The target is the methylated-DNA-[protein]-cysteine S-methyltransferase DNA binding domain-containing protein from Oceanospirillales.

Target sequence: MESDWKTQLYTLLDALPPDRVISYGGLAQQLDGVNARMVARAMANLPQGTTLPWHRVIRSDGQLADHAGAAEQRARLLADGILLQGNRVPKGYFL

Starting antibody Fv, with heavy (HC) and light (LC) chains each numbered sequentially: VH: EVQLVQSGAEVKKPGASVKVSCKASGYILFPHKYHWVRQAPGQGLEWIGYIAPIFGYTTYRRKFQGRVTMTADTSTSTVYMELSSLRSEDTAVYYCARDSIIGGRPVIAYWGQGTLVTVSS VL: DVQVTQSPSSLSASVGDRVTITCRSSQSLQSSYGKNRLSWYLHKPGKAPQLLIYEASNRASGVPDRFSGSGSGTDFTLTISSLQPEDFATYYCQQDYTTPITFGQGTKVEIK

Here is the predicted structure of the unmutated complex.
Amino acid sequence: MESDWKTQLYTLLDALPPDRVISYGGLAQQLDGVNARMVARAMANLPQGTTLPWHRVIRSDGQLADHAGAAEQRARLLADGILLQGNRVPKGYFL
Amino acid sequence: EVQLVQSGAEVKKPGASVKVSCKASGYILFPHKYHWVRQAPGQGLEWIGYIAPIFGYTTYRRKFQGRVTMTADTSTSTVYMELSSLRSEDTAVYYCARDSIIGGRPVIAYWGQGTLVTVSS
Amino acid sequence: DVQVTQSPSSLSASVGDRVTITCRSSQSLQSSYGKNRLSWYLHKPGKAPQLLIYEASNRASGVPDRFSGSGSGTDFTLTISSLQPEDFATYYCQQDYTTPITFGQGTKVEIK
């Protein structure tokens, strides 16, 4: 089970509803012995070109991160029909 | 080991409904998607939709919307597919299937044994 | 919706023959990182479908090495290098690039 937690995380990611987002902590809550930092690290190590919906994993405060992927994340969220309020995902989209 | 065990064959009249169950054996984290696929006599495989039980999310192929409902009971590790307003062309073997993450992507890898539903007057 | 179409619809072959089945998609199944979202299944009457190949070219666990997959984008091929008695079945390609998930119409491989 412990050696399998990344597979379980990827399974959760794949099962996310297409019009919703989840926080790093929300994903961690579904996994035994996993905190939000571990989830964030695993997300950062996803292979480039992954089809897993990394863009729908958002900070609990709704703010999009200030990193190189931020523009792509915004574009993917808009393509999913998720409308931002400035740099925030509104709470109503959260699982 | 993952094993999907489906309910037994059913014979129905046109206009009735059928509800097929699919029980996942062993400990399986409920984050998996469970698909339903059917095969009518002499025909190929046809995807109906899936349920993601942990998020309460379903999606159905457009031709089945309005007639199909997929549900889950997490306490018994069982998923269900109900098809209503049955017609003779709904006669088929109905399979449940679960994905598995292979190479970082989901692939439908585990299948139930199938449930024959016969619709006849 | 993405359509996948197999050729041929059926074929007759003998034990030991090399068999080739093609699958053509109505649009590219290749992700931006080069992964092709195409799988191959074997199906015998009265049995559950069996995964043979995923991501166009990777054999699933326990699948004999006589089965191989190739292709990219829109054109894909399943090859059985030396047909065995247990390989007489119907074969399906399947895309999961987008929903709805779709299967080819099937290729029935029959004993000659």

All structures and changes in binding here are computed predictions, not measurements.

## Step 1: HC P106N

Consider HC P106N in CDR-H3. Does it raise, lower, or preserve binding to the target?

Prediction: It lowers binding sharply. HC P106 rests against target D14, whereas the asparagine variant cannot be placed reliably on the target. Proline's rigid ring may hold the loop in shape. The starting design remains the template, the best design so far.

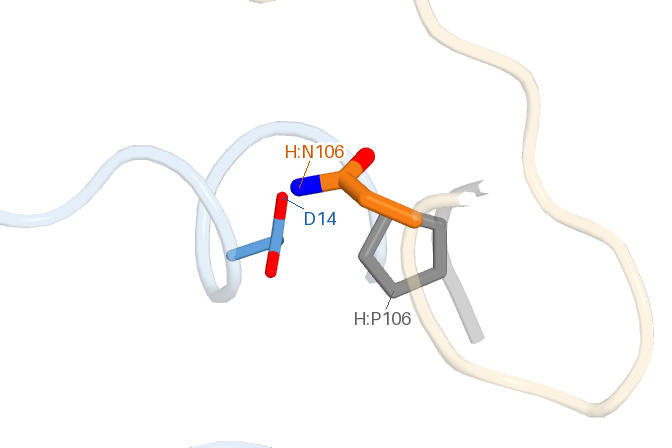
HC P106N overlaid on the earlier pose near target D14, with the old side chain gray, the new one orange and the target blue. In every panel, a dashed line is a polar contact in that particular model; some don't hold up in repeat predictions, and the text doesn't count them.

## Step 2: HC K33H

Could HC K33H in CDR-H1 give the binder a tighter hold?

Prediction: No, a much looser hold. HC K33 forms a salt bridge with target D14 and touches target A15. With histidine, no dependable binding arrangement emerges. Shorter and mostly uncharged at neutral pH, it probably cannot replace that bridge.

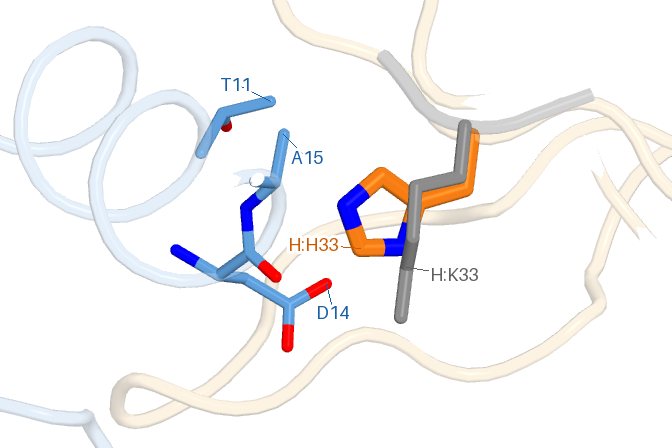
HC K33H overlaid on the earlier pose, with target T11, D14 and A15.

## Step 3: LC Y33D

True or false: the LC Y33D variant, mutated in CDR-L1, binds less tightly than the template.

Prediction: False; it binds more tightly. The tyrosine leans on target G49, while the aspartate makes a backbone-to-backbone hydrogen bond with it. A smaller side chain may let the main chains meet. The gain comes although HC L29 loses its packing against target Q8, and HC R105 against target T51. LC Y33D joins the template.

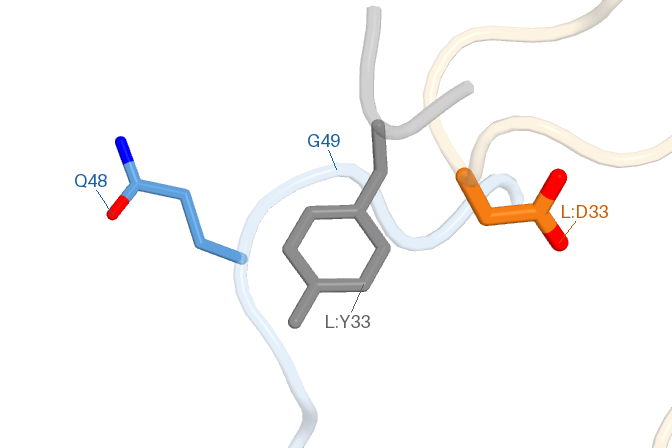
LC Y33D beside target Q48 and G49.

## Step 4: HC R98G

How does the HC R98G variant, mutated at the base of CDR-H3, bind compared with the template?

Prediction: It binds far more weakly. Neither residue keeps a steady contact with the target, so contacts do not explain the loss. Arginine may support the loop from within the antibody.

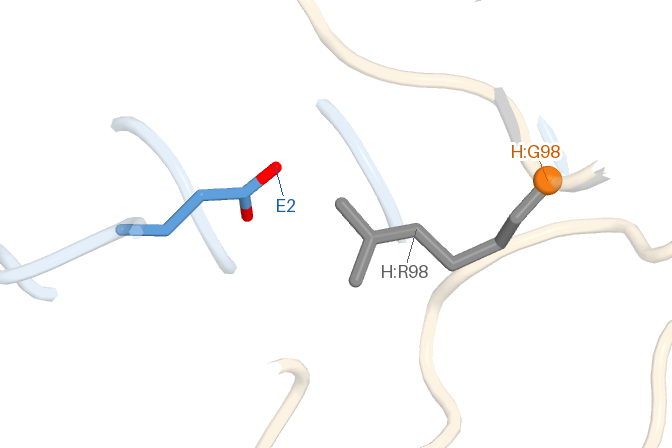
HC R98G with target E2.

## Step 5: HC Y57F

Would HC Y57F in CDR-H2 make the binder better?

Prediction: Probably not; it looks worse. Both rings lie against target P17 and P18, but nearby HC F55 loses contact with target I22. The tyrosine hydroxyl may help position this part of the loop.

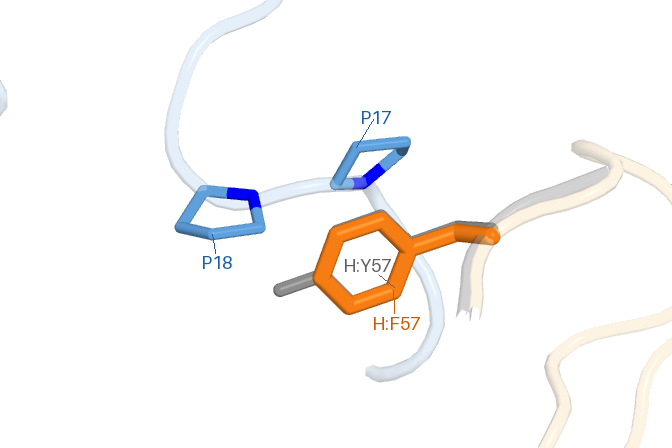
HC Y57F beside target P17 and P18.

## Step 6: HC Y57M

What verdict would you give HC Y57M for binding the target?

Prediction: Unfavourable; binding drops steeply. Tyrosine's packing against target P17 and P18 gives way to an uncertain placement of the binder. Aromatic rings stack well on proline, and flexible methionine probably cannot supply an equivalent flat face.

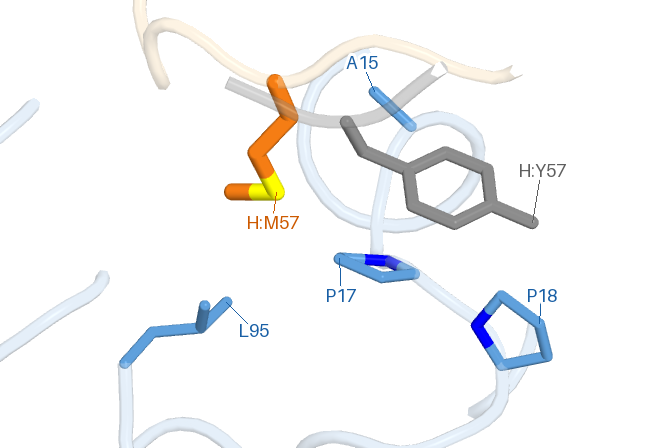
HC Y57M with target A15, P17, P18 and L95.

## Step 7: HC R98S

Consider HC R98S. Does binding rise, fall, or hold steady?

Prediction: It falls a long way. Serine, like arginine, has no lasting target contact, so the cause is again unclear. Since serine and glycine both do badly, losing arginine seems a likelier reason than glycine's flexibility alone.

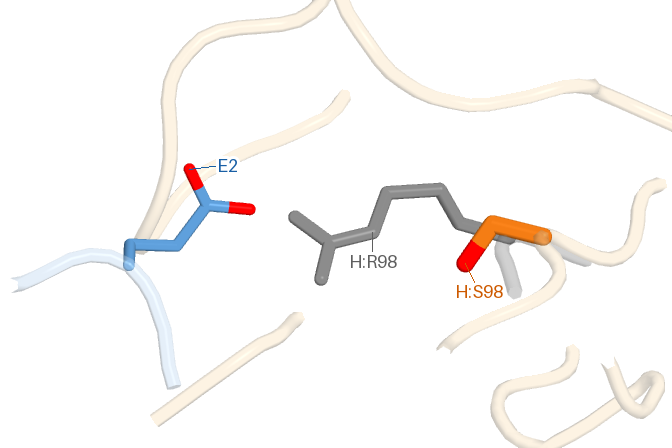
HC R98S with target E2.

## Step 8: HC F55I

Could HC F55I in CDR-H2 tighten the hold on the target?

Prediction: No, the hold is far looser. HC F55 nestles among target L12, A15, L16, P17, I22 and L95, while the isoleucine variant finds no convincing fit. Isoleucine is also hydrophobic, so this patch appears to need the ring's reach and shape.

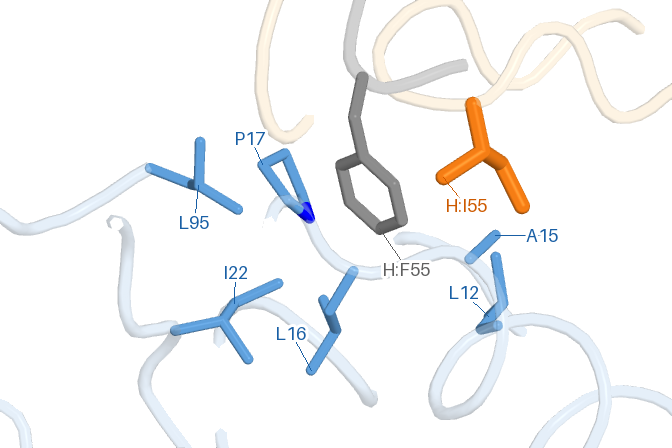
HC F55I with target L12, A15, L16, P17, I22 and L95.

## Step 9: HC A52Y

True or false: HC A52Y in CDR-H2 weakens binding relative to the template.

Prediction: True, and by a wide margin. HC A52 only grazes target A15, and with tyrosine the modelled complex becomes unreliable. There is probably too little room here for a bulky ring.

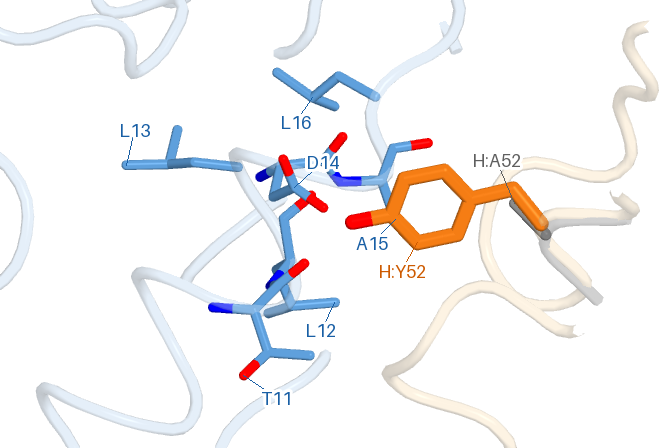
HC A52Y overlaid on the earlier pose, with target residues T11 through L16.

## Step 10: HC S100D

How does the HC S100D variant, mutated in CDR-H3, compare with the template?

Prediction: It binds about as the template does. Neither serine nor aspartate engages the target consistently, which may be why the added charge matters little. The template keeps serine.

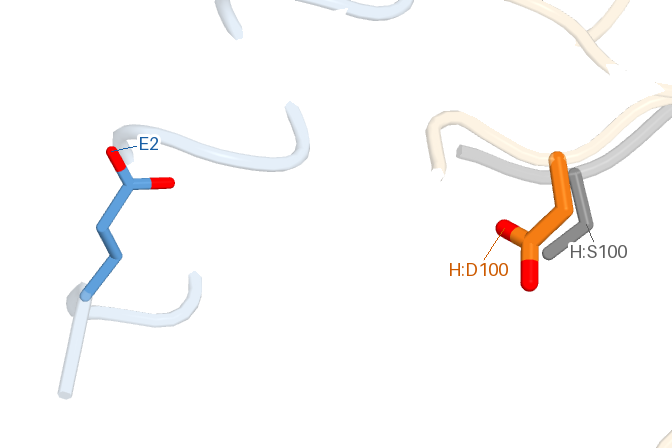
HC S100D with target E2.

## Step 11: HC Y57L

Would HC Y57L improve the binder?

Prediction: Probably not; it looks much worse. Where tyrosine covers target P17 and P18, leucine leaves the binder without a well-defined position. As with methionine, hydrophobicity alone seems a poor substitute for a ring.

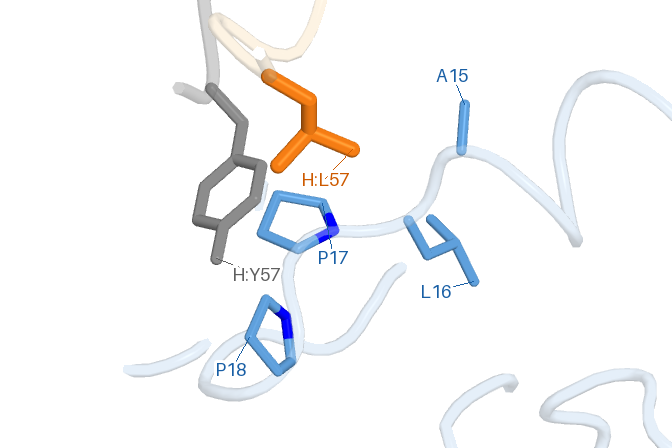
HC Y57L with target A15, L16, P17 and P18.

## Step 12: HC Y57V

What is your verdict on HC Y57V?

Prediction: Unfavourable; binding goes down greatly. This variant also yields no trustworthy complex. Short, branched valine probably cannot span target P17 and P18 as tyrosine does.

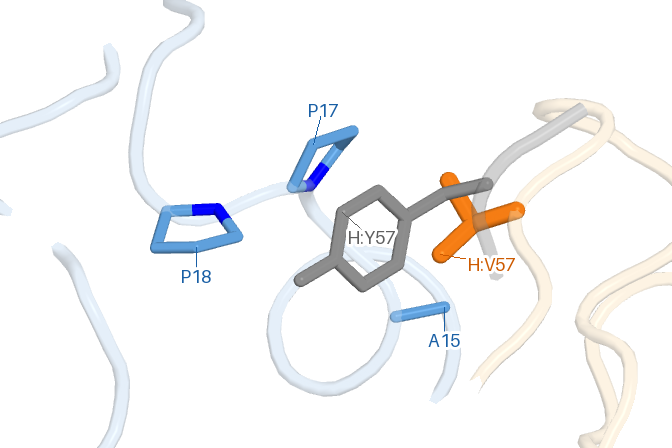
HC Y57V with target A15, P17 and P18.

## Step 13: HC P31I

Consider HC P31I in CDR-H1. Does it raise, lower, or preserve binding?

Prediction: It raises binding greatly. Proline touches target T11 and L12; isoleucine keeps both and also reaches target Q8, against which HC L29 packs once more. The larger hydrophobic side chain probably covers this helix face better, and removing proline may let the loop settle. HC P31I joins LC Y33D in the template.

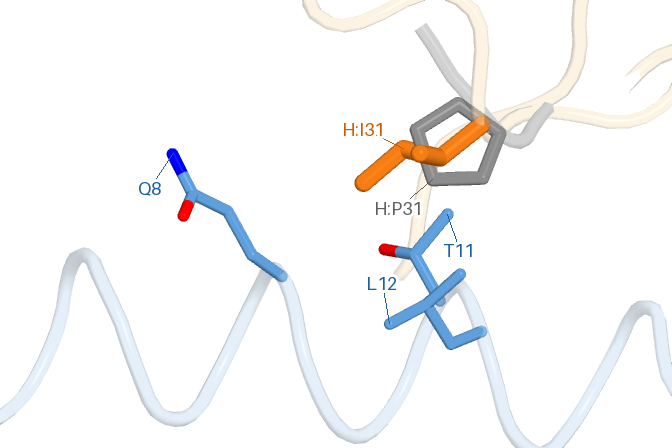
HC P31I beside target Q8, T11 and L12.

## Step 14: HC D99Q

Could HC D99Q in CDR-H3 give a tighter hold?

Prediction: No, the hold stays similar. HC D99 puts a negative charge near the equally negative target D14, whereas glutamine hydrogen-bonds to it. HC K33 also gains packing against target D14 and a hydrogen bond to its backbone, and LC D33 gains packing against target G49. These changes look helpful, so the contacts leave the flat outcome unexplained. The mutation is not kept.

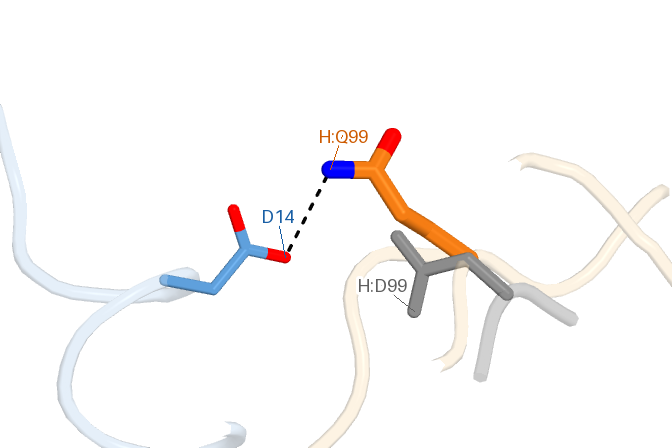
HC D99Q beside target D14.

## Step 15: LC Q30L

True or false: with LC Q30L in CDR-L1, the binder holds less tightly than the template.

Prediction: False; binding is roughly equal. Neither side chain stays in touch with the target, so leucine presumably has no surface there to cover. The template is unchanged.

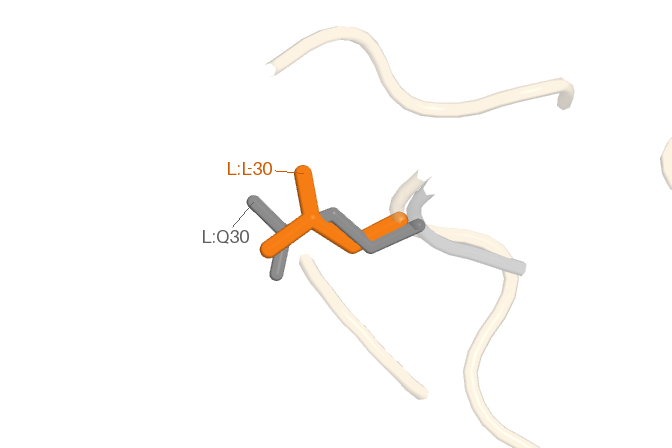
LC Q30L, with no target residue near enough to draw.

## Step 16: HC Y57W

How does the HC Y57W variant bind compared with the template?

Prediction: It binds more weakly. Tryptophan retains tyrosine's contacts with target P17 and P18, so these alone do not account for the loss. Its larger ring system may fit less neatly. Tyrosine stays.

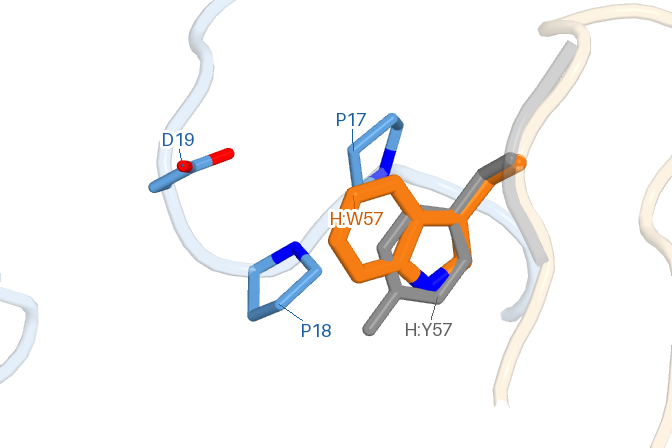
HC Y57W with target P17, P18 and D19.

## The resulting design

The best design carries LC Y33D + HC P31I. It is predicted to bind far better than the starting design, and its interface is modelled with confidence.

Final sequence: VH: EVQLVQSGAEVKKPGASVKVSCKASGYILFIHKYHWVRQAPGQGLEWIGYIAPIFGYTTYRRKFQGRVTMTADTSTSTVYMELSSLRSEDTAVYYCARDSIIGGRPVIAYWGQGTLVTVSS VL: DVQVTQSPSSLSASVGDRVTITCRSSQSLQSSDGKNRLSWYLHKPGKAPQLLIYEASNRASGVPDRFSGSGSGTDFTLTISSLQPEDFATYYCQQDYTTPITFGQGTKVEIK

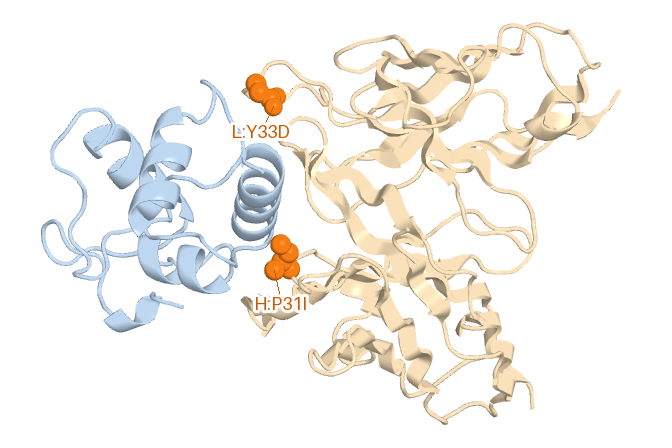
The whole final complex, with the target pale blue, the binder pale orange and the side chains from LC Y33D + HC P31I as orange spheres.

## What this target wants

The predictions favour an interface carried mainly by the heavy chain. Along the target helix, Q8, T11 and L12 are better served by isoleucine than proline at HC 31. The hydrophobic patch around target L12, L16 and I22 prefers phenylalanine to isoleucine at HC 55. Target P17 and P18 prefer tyrosine at HC 57: other aromatics lose predicted binding, and methionine, leucine and valine lose much more.

Near target D14, the predictions favour keeping the positive lysine at HC 33 and proline at HC 106, while removing the like charge at HC 99 brings no clear gain. At LC 33 they favour aspartate over tyrosine, with a backbone hydrogen bond to target G49.

They argue against bulk at HC 52 and against replacing HC R98 with a small residue, even though it has no steady target contact. The mutations tried at HC 100 and LC 30 make little predicted difference.